User: A tyrosine stands out on one helix of my target, a carrier domain-containing protein from Streptomyces. How does an 82-residue minibinder fit around it?

Target: MDARDSGVNRAQKQPSDADRLVVVITDAWEQVLGHHDFGLDDWFFDVGGDSLQLIRVHAILSRELPSWNITISDLYTYPSINDLIPVLSKEPEDGSAEEASAHAPA

Starting binder: QPEYSEEELAELSEEDRKELAIMDKFDELLDEMFREELRELARRGKDADSREAIKKIRRKVRKKVLEIFKDPFQEELDKIFQ

Modelled complex:
């Protein structure tokens, strides 16, 4: 977000990061579940998902979003897209300093 | 507990099988805590007799348990890579 939006030209995260996360995560769910009958507030486990399929979602997201350091624990703890996005959006700043240091690649 | 085919389990790497086993153990804990929550509601004269009421209670229990136990869950996963 460099200069053109409603005065949000300062060095904040780009709005497209959250939009991209929604698109990529939604596509991963659809690919694994085999359907698109869910909304952003639905829990993965309420719309036909199980733990094996969550591992498959994690594999897709790790490949498509490698810089986001998404863990299976994140997906299990925040099982809706809307609950997950805020966790990922702030992950590089403070949550990763205390929690993710134990989860970061060595 | 979800049911997996033998073919699905056979395709998993060793690390994936360990992750699955950890998640299955947490699912068992969540199940036990869910049943306890239902018993407490029954003692207060309240029943969960619709699908939506049941889902709401499961979500509440899950948030409570994982807020307390998310660090142990991640610690078990980290042991896989030692």
């Amino acid at each position: 977000m460099d200069a053109r939006d409603s005065g949000v030209n300062r060095a904040q995260k780009q709005p497209s990061d959250a939009d991209r996360l929604v698109v990529v995560i939604t596509d991963a769910w659809e690919q694994v579940l085999g359907h698109h009958d869910f909304g952003l507030d639905d829990w993965f486990f309420d719309v036909g998902g199980d733990s094996l399929q969550l591992i498959r979602v994690h594999a897709i997201l790790s490949r498509e979003l490698p810089s986001w350091n998404i863990t299976i624990s994140d997906l299990y703890t925040y099982p809706s897209i809307n609950d997950l996005i805020p966790v990922l959006s702030k992950e590089p700043e403070d949550g990763s300093a205390e929690e993710a240091s134990a989860h970061a690649p060595a | 507990q979800p049911e997996y085919s033998e073919e699905e389990l056979a395709e998993l790497s060793e690390e994936d099988r360990k992750e699955l086993a950890i998640m299955d153990k947490f699912d068992e804990l969540l199940d036990e805590m869910f049943r306890e929550e239902l018993r407490e509601l029954a003692r207060r004269g309240k029943d969960a007799d619709s699908r939506e009421a049941i889902k709401k209670i499961r979500r509440k229990v899950r948030k409570k348990v994982l807020e307390i136990f998310k660090d142990p869950f991640q610690e078990e996963l980290d042991k896989i890579f030692q």

Expert: That tyrosine is target Y76, and the binder's second and third helices both lie against it. The site also includes target W43 and D46, the S51, L52 and I55 patch, and I72 and S73. All structures and binding outcomes here are predicted, and none is measured. Each variant is compared with the template, the best design so far, and substitutions are always in the binder.

User: Take L12M/L20M/K55R. L12 rests on target L52, L20 on S51 and I55, and K55 grazes D46.

Expert: Predicted affinity is far lower, with no reliable binding pose. Flexible methionines may fit this patch less snugly than branched leucines, though the arginine could also be responsible.

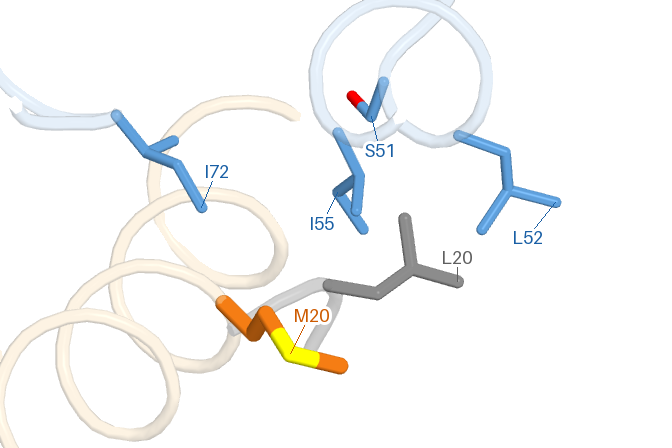
L20M near target S51, L52, I55 and I72, with the old side chain gray, the new one orange and target residues blue. The close-ups each come from a single predicted structure, whose polar contacts are dashed; the text goes by what most predictions agree on, which may be fewer bonds.

User: What about F26Y/L66M? Both old residues touch target Y76, and L66 also meets T77.

Expert: This variant comes out ahead in the prediction and becomes the template. Both positions keep their partners. Elsewhere, binder R62 gains target P79, E19 replaces D16 against target I55, and R59 trades its salt bridge with target D46 for a hydrogen bond to the D41 backbone. Tyrosine keeps an aromatic ring and methionine may mold around Y76, but neither can be credited alone.

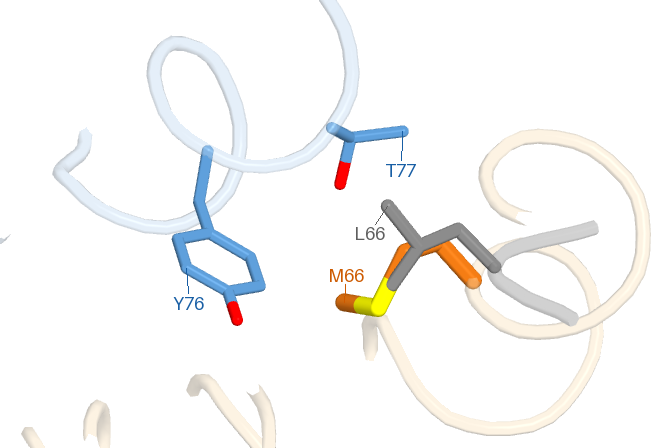
L66M beside target Y76 and T77.

User: And R59K/R62M/K70L? R59 bonds to the target's D41 backbone. R62 lies on target W43, F45, Y76 and P79 and hydrogen-bonds to the Y76 backbone. K70 contacts target S73 and T77 and forms a salt bridge with D74.

Expert: It falls far behind in the prediction, and no convincing complex forms. Methionine and leucine cannot reproduce those polar side-chain interactions, which may explain the loss.

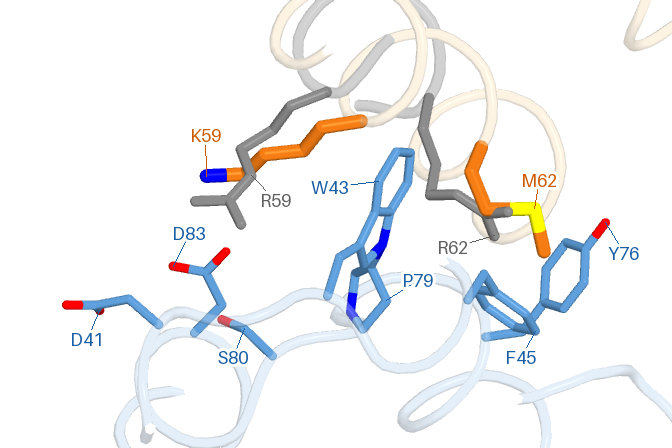
R62M and R59K laid onto the template's pose, near target D41, W43, F45, Y76 and P79.

User: How does R58Q/R62I fare? R58 only brushes target W43, while R62 sits among the aromatics.

Expert: Again, predicted affinity drops sharply, and the binder's placement is uncertain. Like methionine, isoleucine has no side-chain donor for the target's Y76 backbone. That suggests hydrophobic bulk is not enough at 62, although neither substitution appears alone.

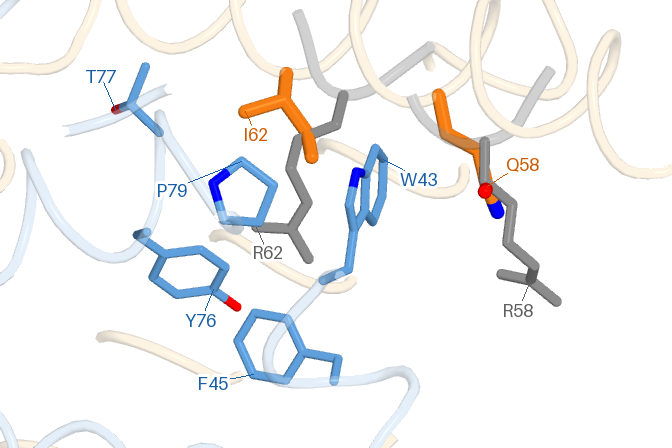
R62I and R58Q with target W43, F45, Y76, T77 and P79.

User: Consider L20A/K70Q. L20 now covers target S51, L52 and I55, and K70 has its salt bridge to D74.

Expert: The prediction puts it far behind, without a dependable pose. Alanine probably leaves a gap over the hydrophobic patch, and glutamine also removes the charge at 70.

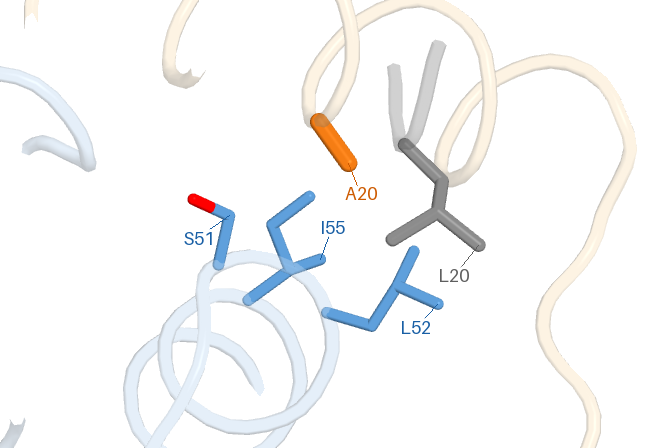
L20A facing target S51, L52 and I55.

User: What happens with E19Y/K55Q/K70T? E19 touches target I55, K55 skims D46, and K70 meets S73, D74 and T77.

Expert: Predicted affinity is lower. Y19 moves to target I72, and Q55 rests on W43 and hydrogen-bonds to D46. However, T70 has no lasting contact, binder Q74 leaves target T71 and S73, and binder L77 leaves I72. Loosening that end of the third helix may outweigh the gains.

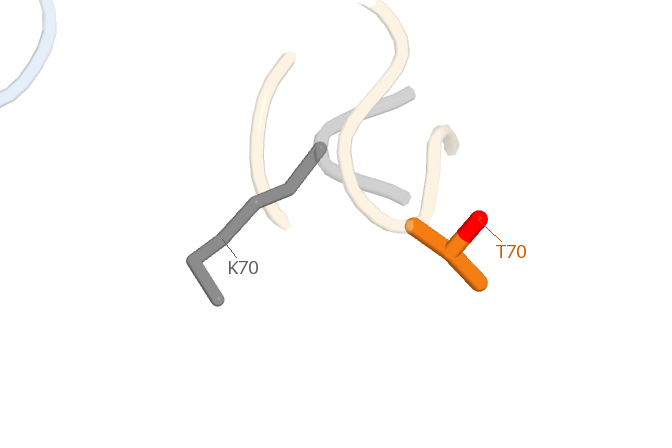
K70T, with the old binder laid onto the new pose and no target residue close enough to draw.

User: And L30T/R62H? L30 leans on target Y76, and R62 touches W43, F45, Y76 and P79.

Expert: The variant comes out ahead in the prediction, so it is the new template. H62 loses target F45 but keeps W43, Y76, P79 and the hydrogen bond to the Y76 backbone. A ring that can donate a hydrogen bond plausibly suits this aromatic corner, though T30, which makes no stable contact, may contribute. Binder D16 takes target I55 back from E19. K70 loses its backbone hydrogen bond and salt bridge, so those appear dispensable.

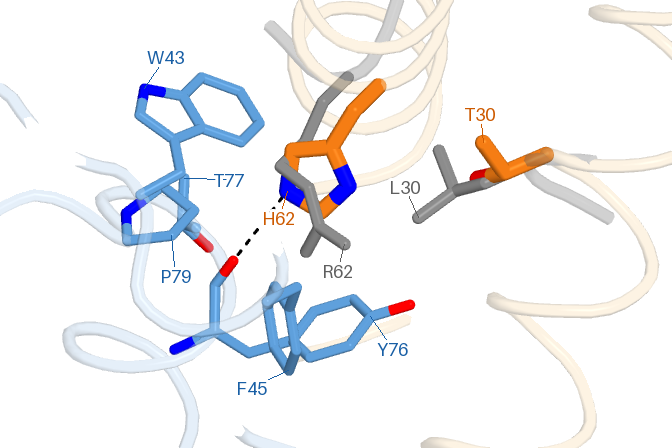
R62H and L30T near target W43, F45, Y76, T77 and P79.

User: What of D24L/Y26I? D24 hardly reaches target S51, and Y26 lies against Y76.

Expert: This one comes out behind in the prediction. L24 finds no regular partner, while I26 still touches target Y76. Binder Y4 and Q74 gain hydrogen bonds to the target's L52 backbone and T71, but L20 slips off L52. An aromatic ring may suit 26 better, or leucine may be poorly placed at 24.

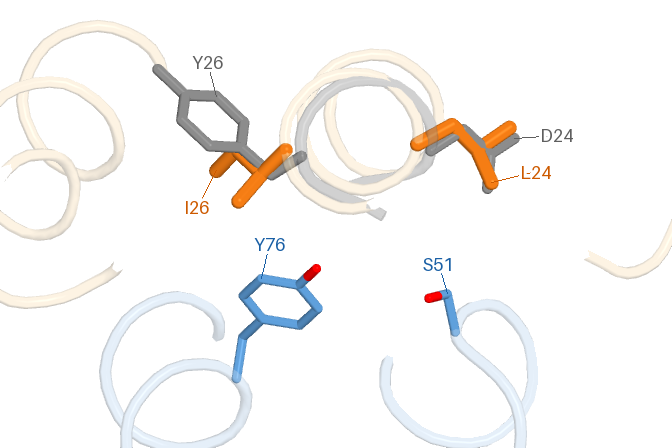
D24L and Y26I with target S51 and Y76.

User: Take M23F/K55R/R59V. M23 nestles among target S51, I55, I72 and Y76. In this template K55 touches target D46, and R59 rests on W43 and forms a salt bridge with D46.

Expert: Predicted affinity is much lower, and no trustworthy pose emerges. A rigid ring may crowd the hollow around 23, and valine cannot hydrogen-bond to target D46 through its side chain. K55R also appears in an earlier steep loss, so it remains suspect.

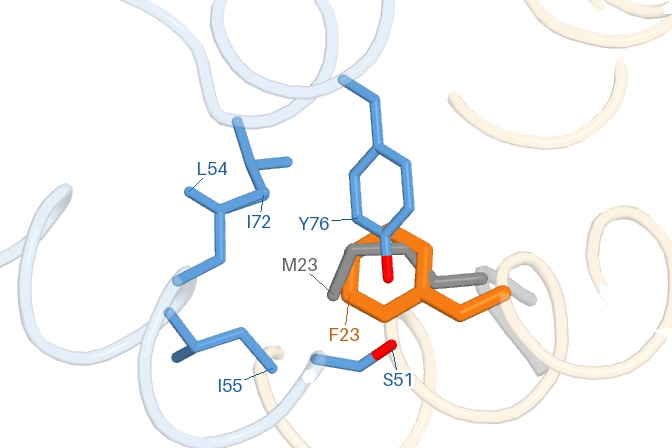
M23F among target S51, L54, I55, I72 and Y76.

User: How about E8Y/R59F? E8 lies on target L52, and R59 spans W43 and D46.

Expert: It ends up well behind in the prediction, lacking a credible binding mode. Phenylalanine could in principle stack on target W43 but offers the D46 carboxylate no good partner. The bulkier residue at 8 may also matter.

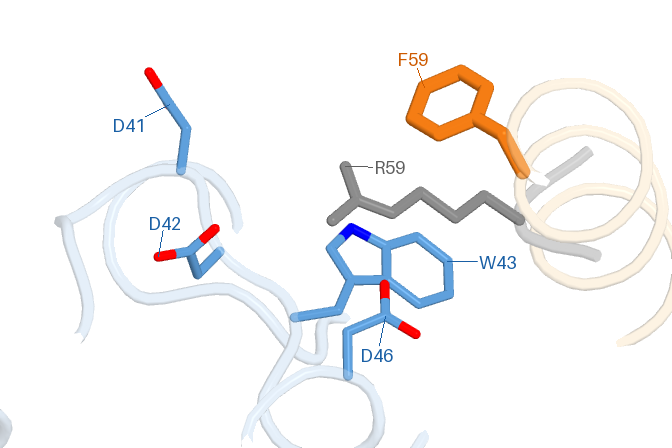
R59F laid onto the template's pose, near target D41, D42, W43 and D46.

User: And M23L/F73L? M23 fills its hollow, and binder F73 touches target S73 and Y76.

Expert: Predicted affinity is about unchanged, and the template stays. Each leucine keeps the old contacts, and binder Q74 adds a hydrogen bond to target T71. Both positions seem to accept a medium-sized hydrophobic side chain.

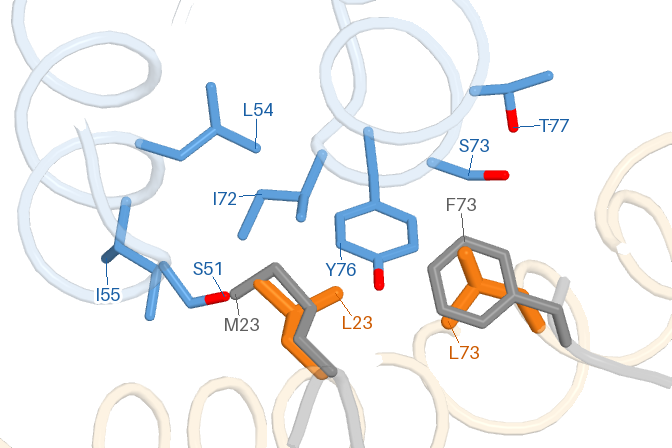
M23L and F73L near target S51, I55, I72, S73 and Y76.

User: What about L12F/L77V? L12 meets target L52, and L77 meets I72 and S73.

Expert: The prediction leaves it far behind, with no settled pose. These leucines sit at opposite edges of the interface. Phenylalanine may fit poorly at one, or valine may fall short at the other.

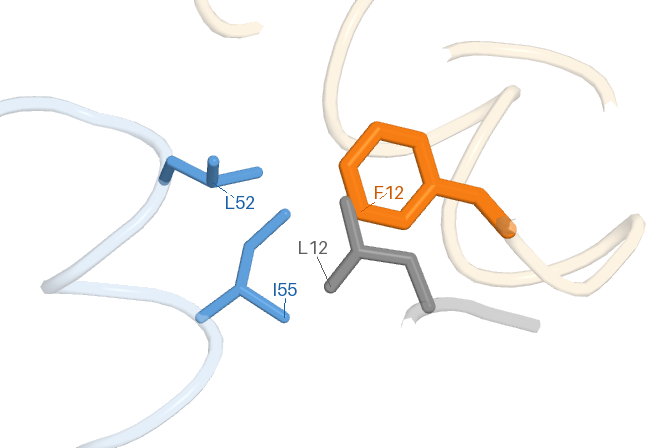
L12F beside target L52 and I55.

User: Consider M23P/D27N/R59Y. M23 is in the hollow, D27 hydrogen-bonds to target S51 and Y76, and R59 pairs with D46.

Expert: Predicted affinity falls steeply, and the complex is poorly defined. Proline probably disrupts the second helix, which makes the loss of charge at 27 and the ring at 59 hard to judge.

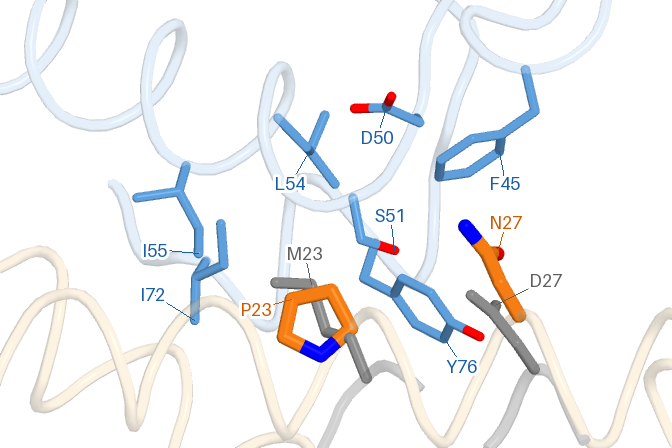
M23P and D27N laid onto the template's pose, near target S51, I55, I72 and Y76.

User: How does E19S/M23L/R59Q do? E19 grazes target I55 and I72, M23 touches those plus S51 and Y76, and R59 contacts W43 and D46.

Expert: Predicted affinity is higher, and this becomes the template. S19 stays marginal, and L23 keeps methionine's partners. Q59 still rests on target W43 and replaces the salt bridge with a hydrogen bond to D46, so a positive charge seems unnecessary there. Since M23L was part of a neutral variant, the gain may come from 19 or 59, but the contacts do not settle it.

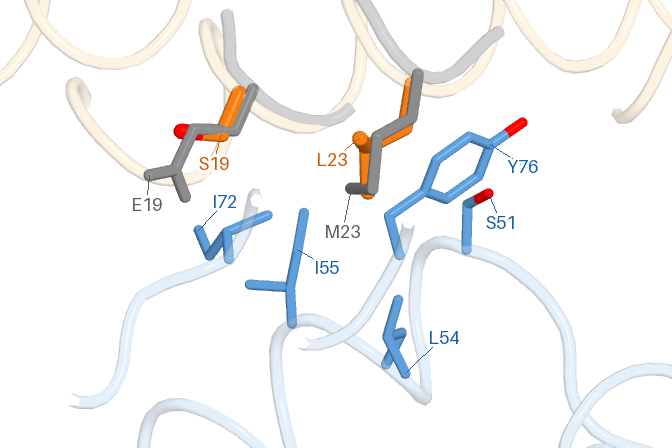
M23L and E19S near target S51, L54, I55, I72 and Y76.

User: And Q1P/D16E/Q74R? Q1 has no lasting target contact, D16 touches target I55, and Q74 touches S73.

Expert: It comes out far behind in the prediction, although a pose is retained. P1 stays free, E16 still meets target I55, and R74 only grazes S73. Such small contact changes do not explain so large a loss.

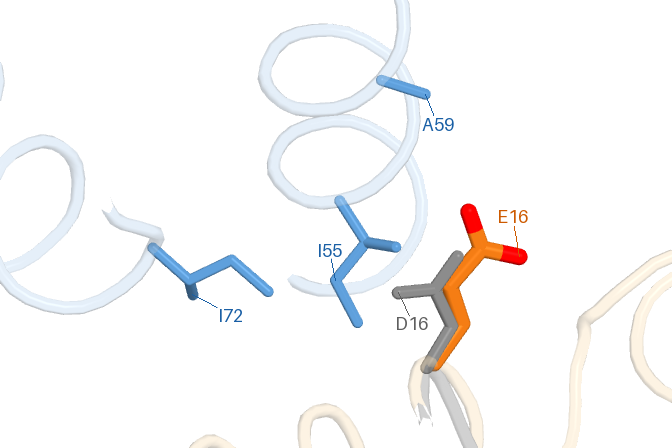
D16E with target I55, A59 and I72.

User: What of E8R/F73L/Q74R? E8 rests on target L52, F73 on S73 and Y76, and Q74 on S73.

Expert: Predicted affinity is far lower, with no reliable pose. F73L was tolerated earlier, so suspicion falls on the arginines. R8 might be repelled by nearby target R56, and Q74R is shared with the previous variant.

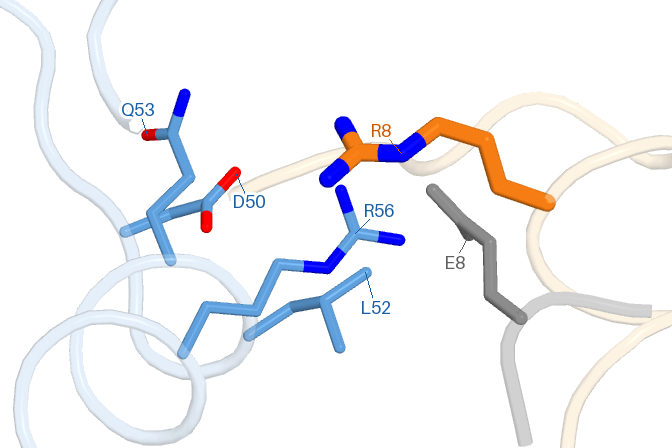
E8R near target D50, L52, Q53 and R56.

User: Which design is best overall?

Expert: The one carrying E19S/M23L/F26Y/L30T/R59Q/R62H/L66M. Its predicted affinity is far higher than the starting binder's, and its interface is modelled with confidence.

Final binder: QPEYSEEELAELSEEDRKSLAILDKYDELTDEMFREELRELARRGKDADSREAIKKIRQKVHKKVMEIFKDPFQEELDKIFQ

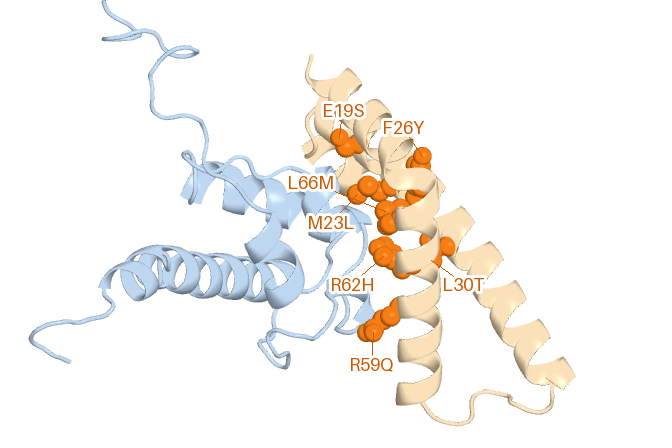
The whole final complex, with the target pale blue, the binder pale orange and side chains that differ from the start as orange spheres.

User: So what does this target want from a binder?

Expert: The predictions favor surrounding target Y76 with leucine or methionine at binder 23, an aromatic at 26, methionine at 66 and phenylalanine or leucine at 73, while D27 hydrogen-bonds to target S51 and Y76. They favor keeping binder leucines at 12 and 20 on the target's L52 and I55 patch, and at 77 on I72 and S73. Near target W43, they favor side chains that both pack and donate hydrogen bonds: histidine at 62 for the Y76 backbone, and glutamine at 59 for D46.

They disfavor purely hydrophobic residues at 59 and 62, phenylalanine or proline at 23, resizing the leucines at 12, 20 and 77, and arginine at 8, 55 or 74. Every variant combines substitutions, so each of these preferences is an inference.